# A minibinder interface on an SMI1/KNR4 family protein

The surface covered by the binder combined a helical face, short strands and several loops rich in glycine and acidic residues. It belonged to an SMI1/KNR4 family protein from Gottfriedia, and the binder was a helical chain of 74 residues.

Target sequence: MNLSNLNIDIINKGASKKEVCIVEQELDCTLPVVYINLLQHANGFLTDEGVLIYGTQELVERNLTYEVSKYATGYVAIGDDSGGTVFLMLQGKESSQLISIDVGDMNPANGIVLSPDLFEWITEGCPLPE

Starting binder: RRSAWLLLKERLGFDVAKDYKKMREKGLTKEDVEAVVNSDEVRSLFSSEREYEKFREKYLKMVGGFAKRIAEEQ

This is the structural model for those sequences.
């Protein structure tokens, strides 16, 4: 996982397998392997531009507060832009596509595809659309 | 852009995007939030009217969606 194109404000040490397992159980959610790999490399981070990727200590609370299971069934929120946009992924081990959506209207059909692959998006510096 | 989000958090006392249920707890209506968003203080953070209007539209759409959720919960 290459984070060199990011202007990191805050970054956390990688999560253990146990920490990941606990959050999957608490959310009743199968996380994408690409996101698990990111969590094990860096357990959440915040860029200078406000891109926040949730770590295991935030993931459950953020998904419950936003009511993702109710409004975007089958998805999991893995971050936000610190400005009203939430990043969603479809649940499942092979899921890779990253969608952005208005936190006040969390219907995935209205989302914009940020990237076909979370890993690629991170490598490119977490670009956000204009 | 982050400056406008931070200013609104300061003026409202909470981050609407992160903690929308505090609108109900504080008795804030959509109109109360809109008045703060329309203030000269917020407008002054933007270099152009176009950028302010893009921000205002996005922010108030978000607020409207949250107000709808709050109304549905009774």
């Amino acid at each position: 996982m290459n984070l060199s194109n990011l202007n990191i404000d805050i970054i956390n040490k990688g999560a253990s397998k146990k920490e990941v397992c606990i959050v999957e159980q608490e959310l009743d959610c199968t996380l994408p392997v690409v996101y698990i790999n990111l969590l094990q490399h860096a357990n959440g981070f915040l860029t200078d531009e406000g891109v926040l990727i949730y770590g295991t200590q935030e993931l459950v609370e953020r998904n419950l507060t936003y009511e993702v299971s109710k409004y975007a069934t089958g998805y999991v929120a893995i971050g936000d832009d610190s400005g009203g946009t939430v990043f969603l992924m479809l649940q499942g081990k092979e899921s890779s596509q990253l969608i952005s959506i208005d936190v006040g209207d969390m219907n995935p059909a209205n989302g914009i595809v940020l990237s076909p692959d979370l890993f690629e998006w991170i490598t490119e510096g977490c670009p956000l659309p204009e | 852009r982050r400056s406008a989000w931070l200013l609104l958090k300061e003026r409202l006392g909470f981050d609407v995007a992160k903690d929308y249920k505090k609108m109900r707890e504080k008795g804030l209506t959509k109109e109360d939030v809109e008045a703060v968003v329309n203030s000269d203080e917020v407008r002054s953070l933007f270099s152009s009217e176009r950028e302010y209007e893009k921000f205002r539209e996005k922010y108030l759409k978000m607020v409207g969606g949250f107000a709808k959720r709050i109304a549905e919960e009774q």

All structures and outcomes here were computed, and no affinity was measured. Each variant carried mutations in the binder and was compared with the parent sequence, the best design up to that point.

## Helices 2 and 5 and their flanking residues

The first variant was R1I+K58H+R69W. Arg1 had grazed target Glu49, Lys58 had bonded to target Asp81 and Thr85, and Arg69 had rested on target Tyr71 while hydrogen-bonding to the backbone of Tyr66 and Val103. The combination was predicted to be very harmful. No reliable pose emerged, and no single mutation could be blamed.

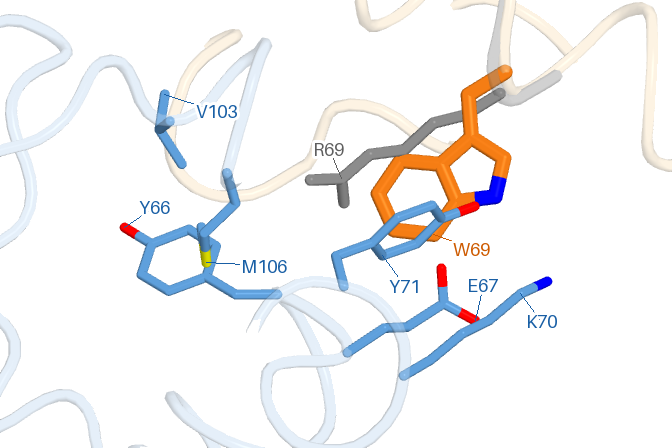
R69W, laid onto the earlier pose near target Tyr66, Tyr71 and Val103, with the old side chain gray, the new one orange and target residues blue. These views use one predicted model apiece and draw its polar contacts as dashes; some don't hold up in repeat predictions, and the text doesn't count them.

D19I replaced a helix 2 aspartate that only brushed target Arg62. It was predicted to be helpful and entered the parent sequence. Ile19 made no steady target contact, but the pose shifted: binder Arg2 gained salt bridges to target Asp9 and Asp48, and binder Ser3 a backbone hydrogen bond to Asp48, while binder Lys18 lost its bonds to the target. The benefit was probably indirect.

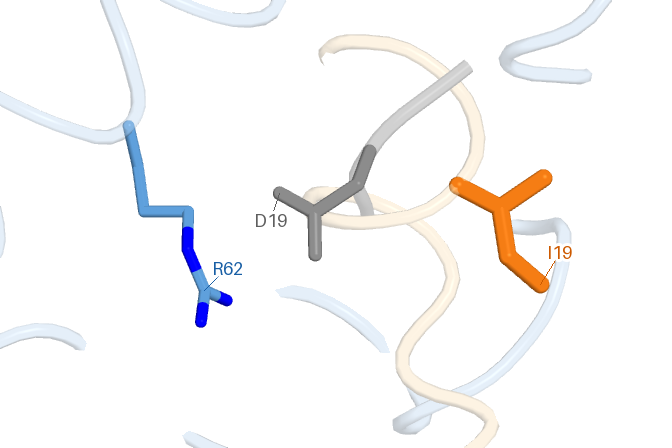
D19I beside target Arg62.

In E10V+A17F+R69E, Glu10 had lain near the like-charged target Asp9, and Ala17 against target Arg62 and Tyr66. Arg69, in the shifted pose, had bonded to the backbone of target Val103 and Gly104. The prediction was one of severe harm, with no dependable pose. Charge reversal at 69 and bulk at 17 were both plausible causes.

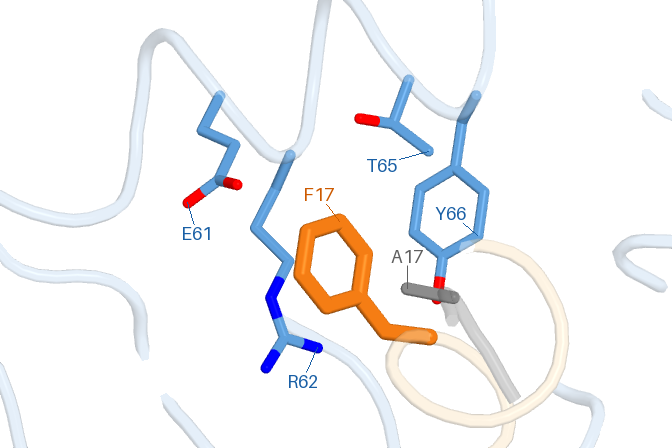
A17F with target Glu61, Arg62, Thr65 and Tyr66.

R69M altered only that arginine, with its two backbone partners and its packing on target Tyr71. This too was predicted to be very harmful. Methionine still lay on Tyr71 but made neither hydrogen bond, suggesting that a long, flexible chain was insufficient without the guanidinium group.

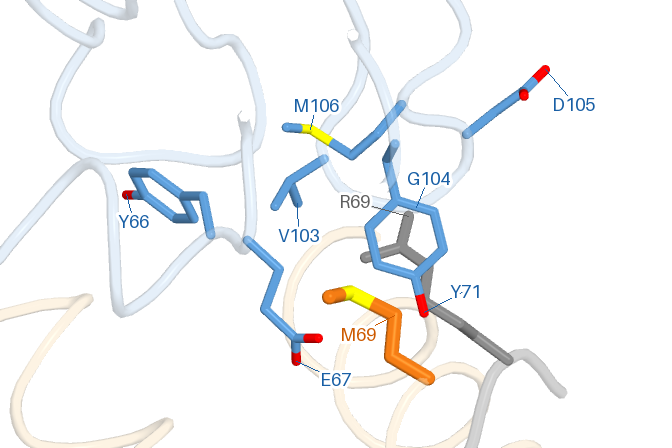
R69M near target Tyr71, Val103 and Gly104.

Asp15, in the loop before helix 2, had formed a salt bridge with target Arg62. Its replacement, D15W, was predicted to be harmful. Tryptophan scarcely reached Arg62, so a charge pair had apparently been given up for little packing.

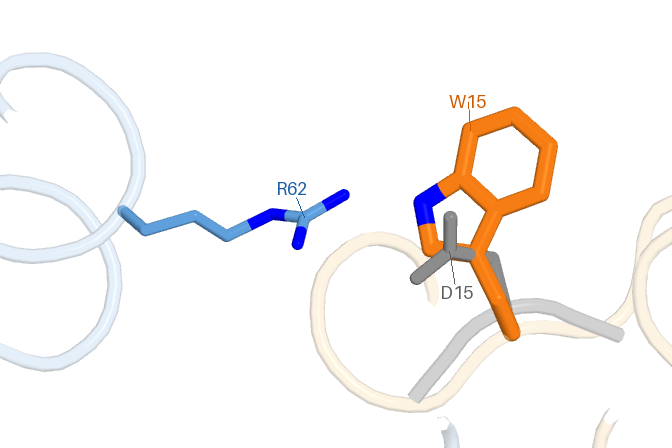
D15W beside target Arg62.

R69F put an aromatic ring in place of the arginine bonded to target Val103 and Gly104. A strongly harmful effect was predicted. Phenylalanine packed on target Tyr71, Gly104, Asp105 and Met106, but this wider contact evidently could not replace hydrogen bonds to the backbone.

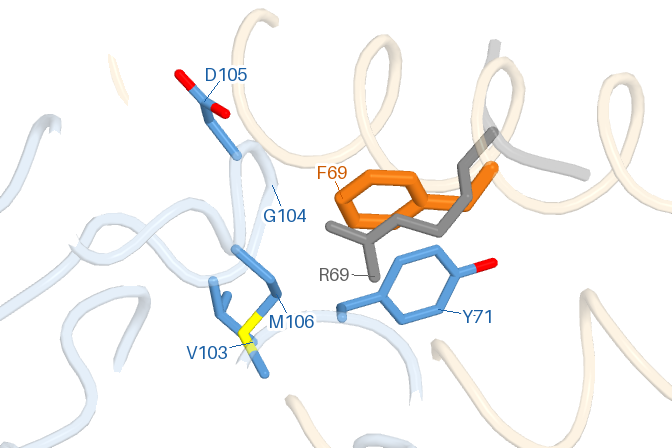
R69F with target Tyr71 and the Val103 to Met106 loop.

## The N-terminal segment and the neighbouring helices

S3K changed a serine that packed on target Glu49 and shared a backbone hydrogen bond with Asp48. It was predicted to be harmful. Lys3 hardly touched target Asp48, and binder Arg2 lost its salt bridge to that residue. Close backbone approach seemed to matter more here than extra positive charge.

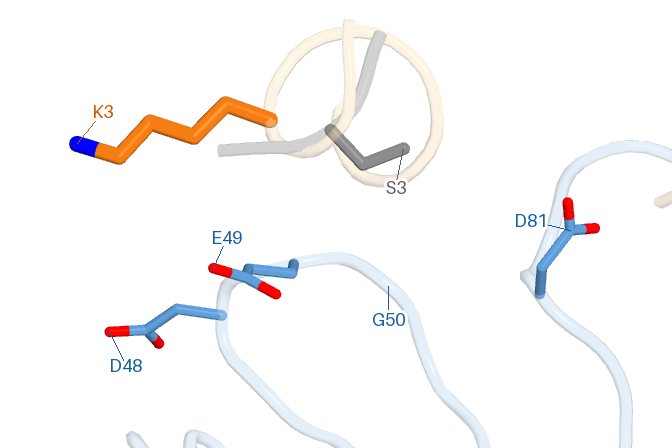
S3K near target Asp48, Glu49 and Gly50.

With R69I, a branched hydrocarbon replaced the arginine spanning target Tyr71, Val103 and Gly104. The change was predicted to be highly harmful, and the complex could not be modelled with confidence. Like methionine and phenylalanine, isoleucine had no side-chain donor to offer the target backbone.

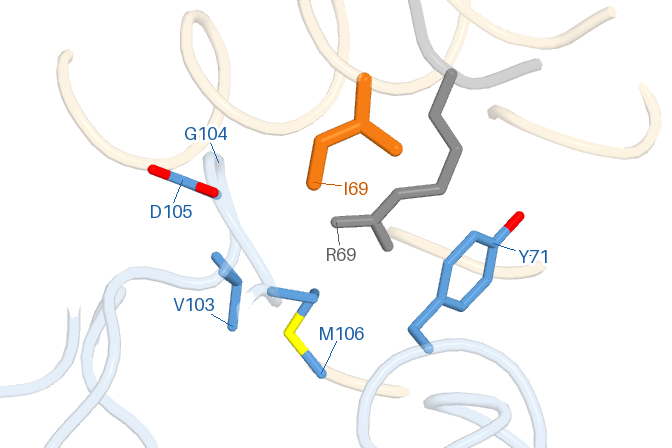
R69I near target Tyr71, Val103 and Gly104.

A17V enlarged the alanine that packed on target Arg62 and Tyr66 and bonded to the latter through its backbone. The prediction marked it as harmful. Valine kept the packing without the hydrogen bond, and binder Asp15 and Arg69 lost their bonds to target Arg62 and Gly104, respectively. Its branched side chain may have disturbed a close fit.

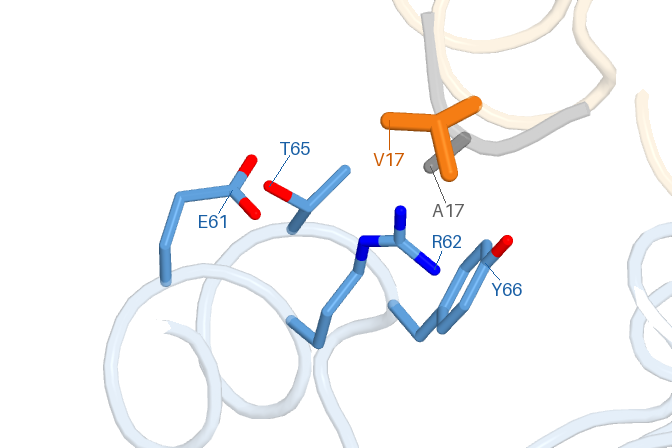
A17V against target Arg62 and Tyr66.

In helix 1, W5Y exchanged the ring lying on target Ser82 and Gly83. It was predicted to be very helpful and joined D19I in the parent sequence. Tyrosine covered the same residues, while binder Lys9 no longer sat close to the like-charged target Arg62. The contacts hardly explained so large a gain, although a smaller ring may have fitted the loop better.

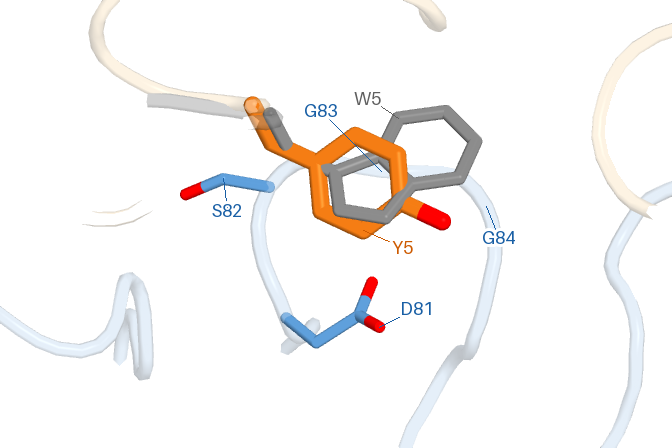
W5Y over the target loop from Asp81 to Gly84.

L6V+Y20F+E73R involved three helices. Leu6 had packed on target Leu46, Asp48, Gly50 and Ser82; Tyr20 had lain on target Thr65 and Tyr66 and bonded to Glu67; and Glu73 had bonded to target Lys70 and Tyr71, close to Glu67. Together they were predicted to be very harmful. Val6 made only glancing contacts, Phe20 lost the hydrogen bond, and Arg73 paired with target Glu67 but faced Lys70. Their separate effects were unresolved.

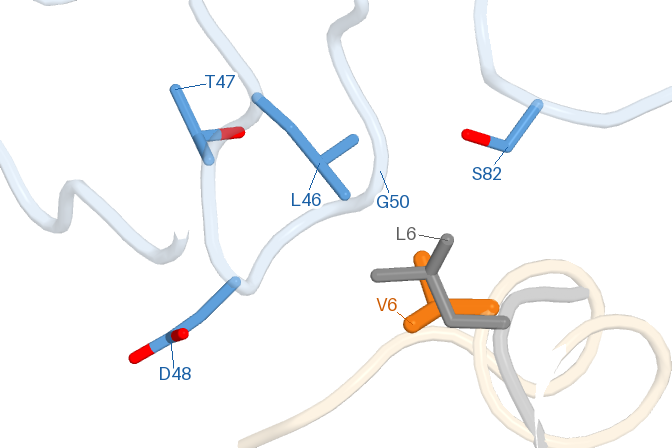
L6V near target Leu46, Asp48, Gly50 and Ser82.

Y5F removed the hydroxyl from the tyrosine on target Ser82 and Gly83, a change predicted to be harmful. Phenylalanine packed on the same pair, so the contacts gave no explanation. A polar ring edge may have suited this polar loop.

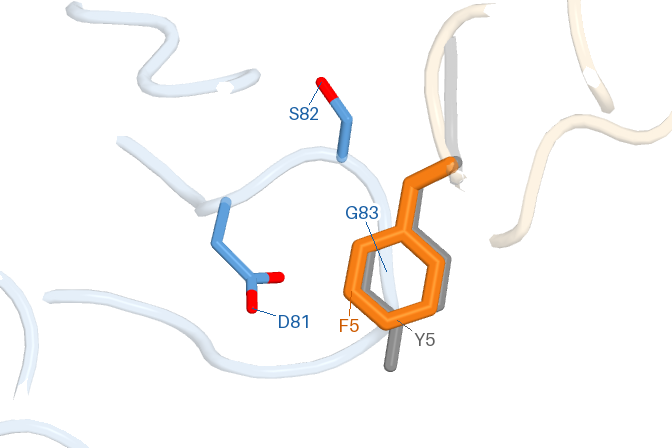
Y5F with target Asp81, Ser82 and Gly83.

## The target's helical face and the Asp81 loop

Y20R replaced the ring that covered target Thr65 and Tyr66 and bonded to Glu67. The predicted effect was harmful. Arginine formed a salt bridge with target Glu67, reached the Thr65 backbone and still packed on Tyr66. However, binder Arg24, Lys58 and Arg69 lost bonds to target Tyr71, Asp81 and Val103, respectively, although Arg69 gained Asp105. The rigid ring had perhaps helped to seat the whole binder.

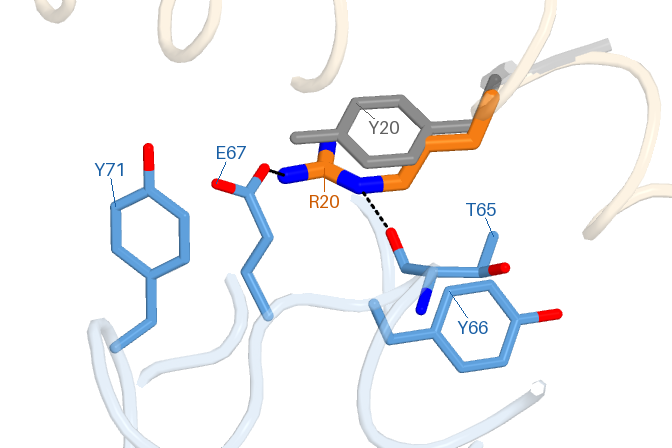
Y20R with target Thr65, Tyr66, Glu67 and Tyr71.

E73K reversed the charge of the glutamate bonded to target Lys70 and Tyr71 and lying near Glu67. It was predicted to be harmless but brought no gain, and was not retained. Lysine paired with target Glu67, approached Lys70 and packed on Tyr71, apparently trading one attraction and one repulsion for their opposites.

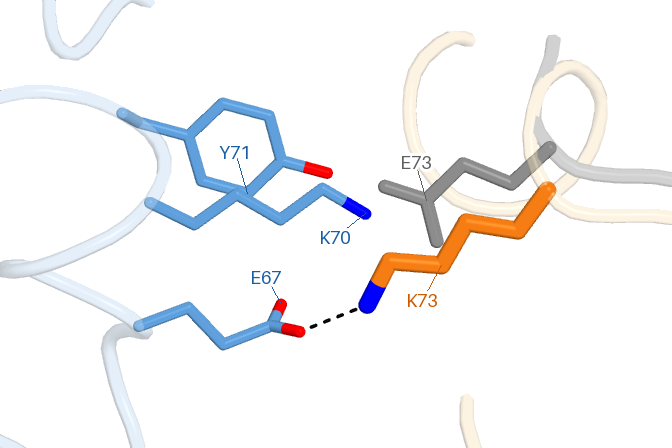
E73K among target Glu67, Lys70 and Tyr71.

A17P+V37I+L45V changed the alanine on target Arg62 and Tyr66, along with residues in helices 3 and 4 that had no lasting target contact. The set was predicted to be helpful, and all three passed into the parent sequence. Pro17 kept the packing without the backbone hydrogen bond, Ile37 and Val45 stayed off the target, and binder Tyr59 gained contact with target Gly83. Proline might have stiffened helix 2 near its start, but the credit could not be divided.

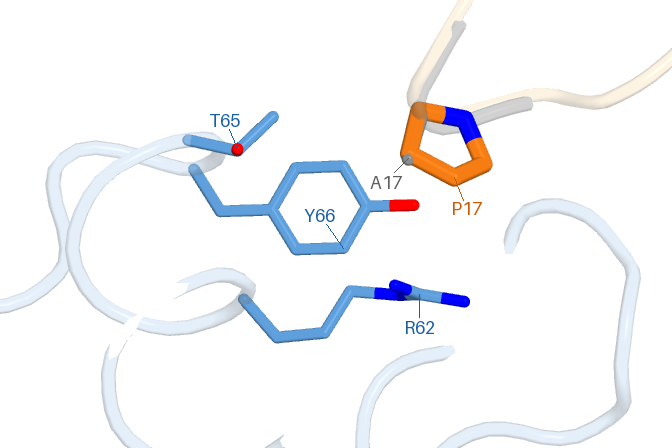
A17P with target Arg62, Thr65 and Tyr66.

K58Q neutralized the lysine that formed a salt bridge with target Asp81 and a hydrogen bond with Thr85. Here the prediction was harmful. Glutamine held no steady target contact, and binder Tyr5, Val16 and Lys21 each lost some packing. Both the charge and the reach of lysine were probably useful.

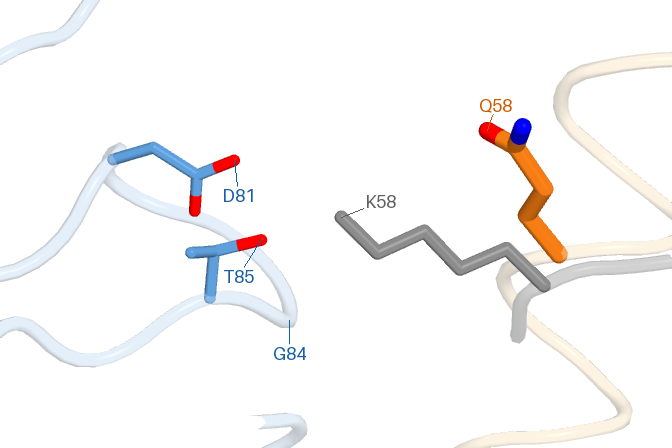
K58Q near target Asp81, Gly84 and Thr85.

P17Y introduced a large ring where proline lay on target Arg62 and Tyr66. It was predicted to be severely harmful. Tyrosine kept those contacts and added packing and hydrogen bonds with target Glu61 and Thr65, yet binder Leu6, Val16 and Arg24 lost contact with target Ser82, Tyr66 and Tyr71, respectively. Its bulk probably displaced neighbouring parts of the interface.

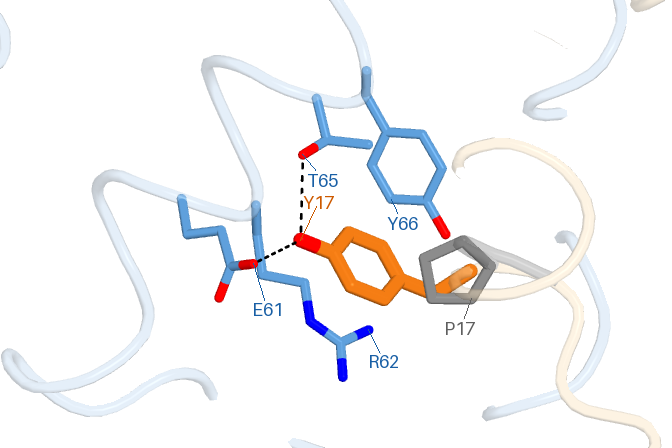
P17Y with target Glu61, Arg62, Thr65 and Tyr66.

Y5H replaced the tyrosine that now packed on target Asp81, Ser82 and Gly83. Predicted to be harmless, with no advantage, it was not carried forward. Histidine stayed on Ser82 and Gly83 and bonded to the Asp81 backbone, while binder Lys58 lost its salt bridge to that residue. This was consistent with a preference for a single polar ring.

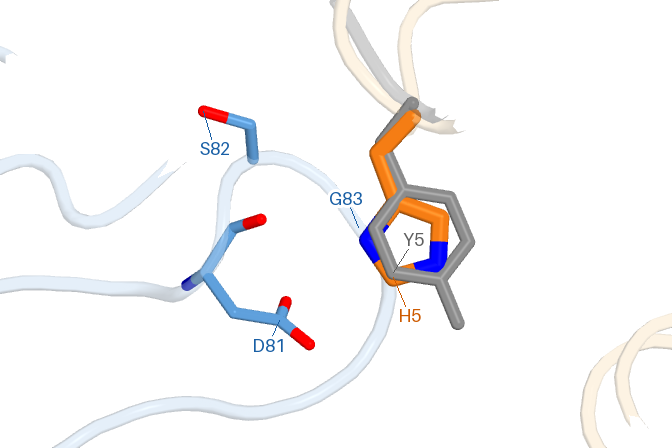
Y5H over target Asp81, Ser82 and Gly83.

## The complete interface

The best design carried W5Y+A17P+D19I+V37I+L45V. Its interface was modelled with confidence and was predicted to be far better than the starting one.

Final binder: RRSAYLLLKERLGFDVPKIYKKMREKGLTKEDVEAVINSDEVRSVFSSEREYEKFREKYLKMVGGFAKRIAEEQ

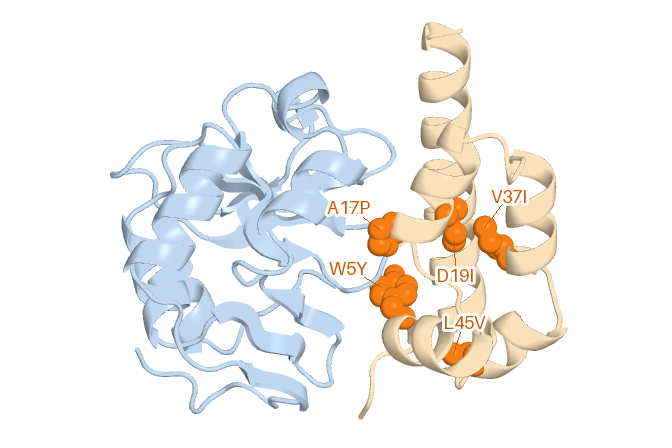
The final complex, with the target pale blue, the binder pale orange and side chains that differ from the start as orange spheres.

The predictions favored arginine at binder position 69, lying on target Tyr71 and donating hydrogen bonds to the Val103 and Gly104 backbone. They also favored lysine at 58 for target Asp81 and Thr85, and tyrosine or histidine at 5 over the target's Asp81 loop. Against the helical face, they preferred aspartate at 15, compact alanine or proline at 17, and tyrosine at 20. Serine at 3 suited the close approach to target Asp48, isoleucine was preferred to aspartate at 19, and position 73 tolerated either charge. Binder Leu6, Met62 and Phe66 supplied packing, though none was tested alone.

The changes to avoid, by these predictions, were hydrophobic replacements for Arg69, branched or aromatic residues at 17, and removal of the charges at 15 and 58. Added contacts at one position did not make up for lost backbone hydrogen bonds or a disturbed fit elsewhere.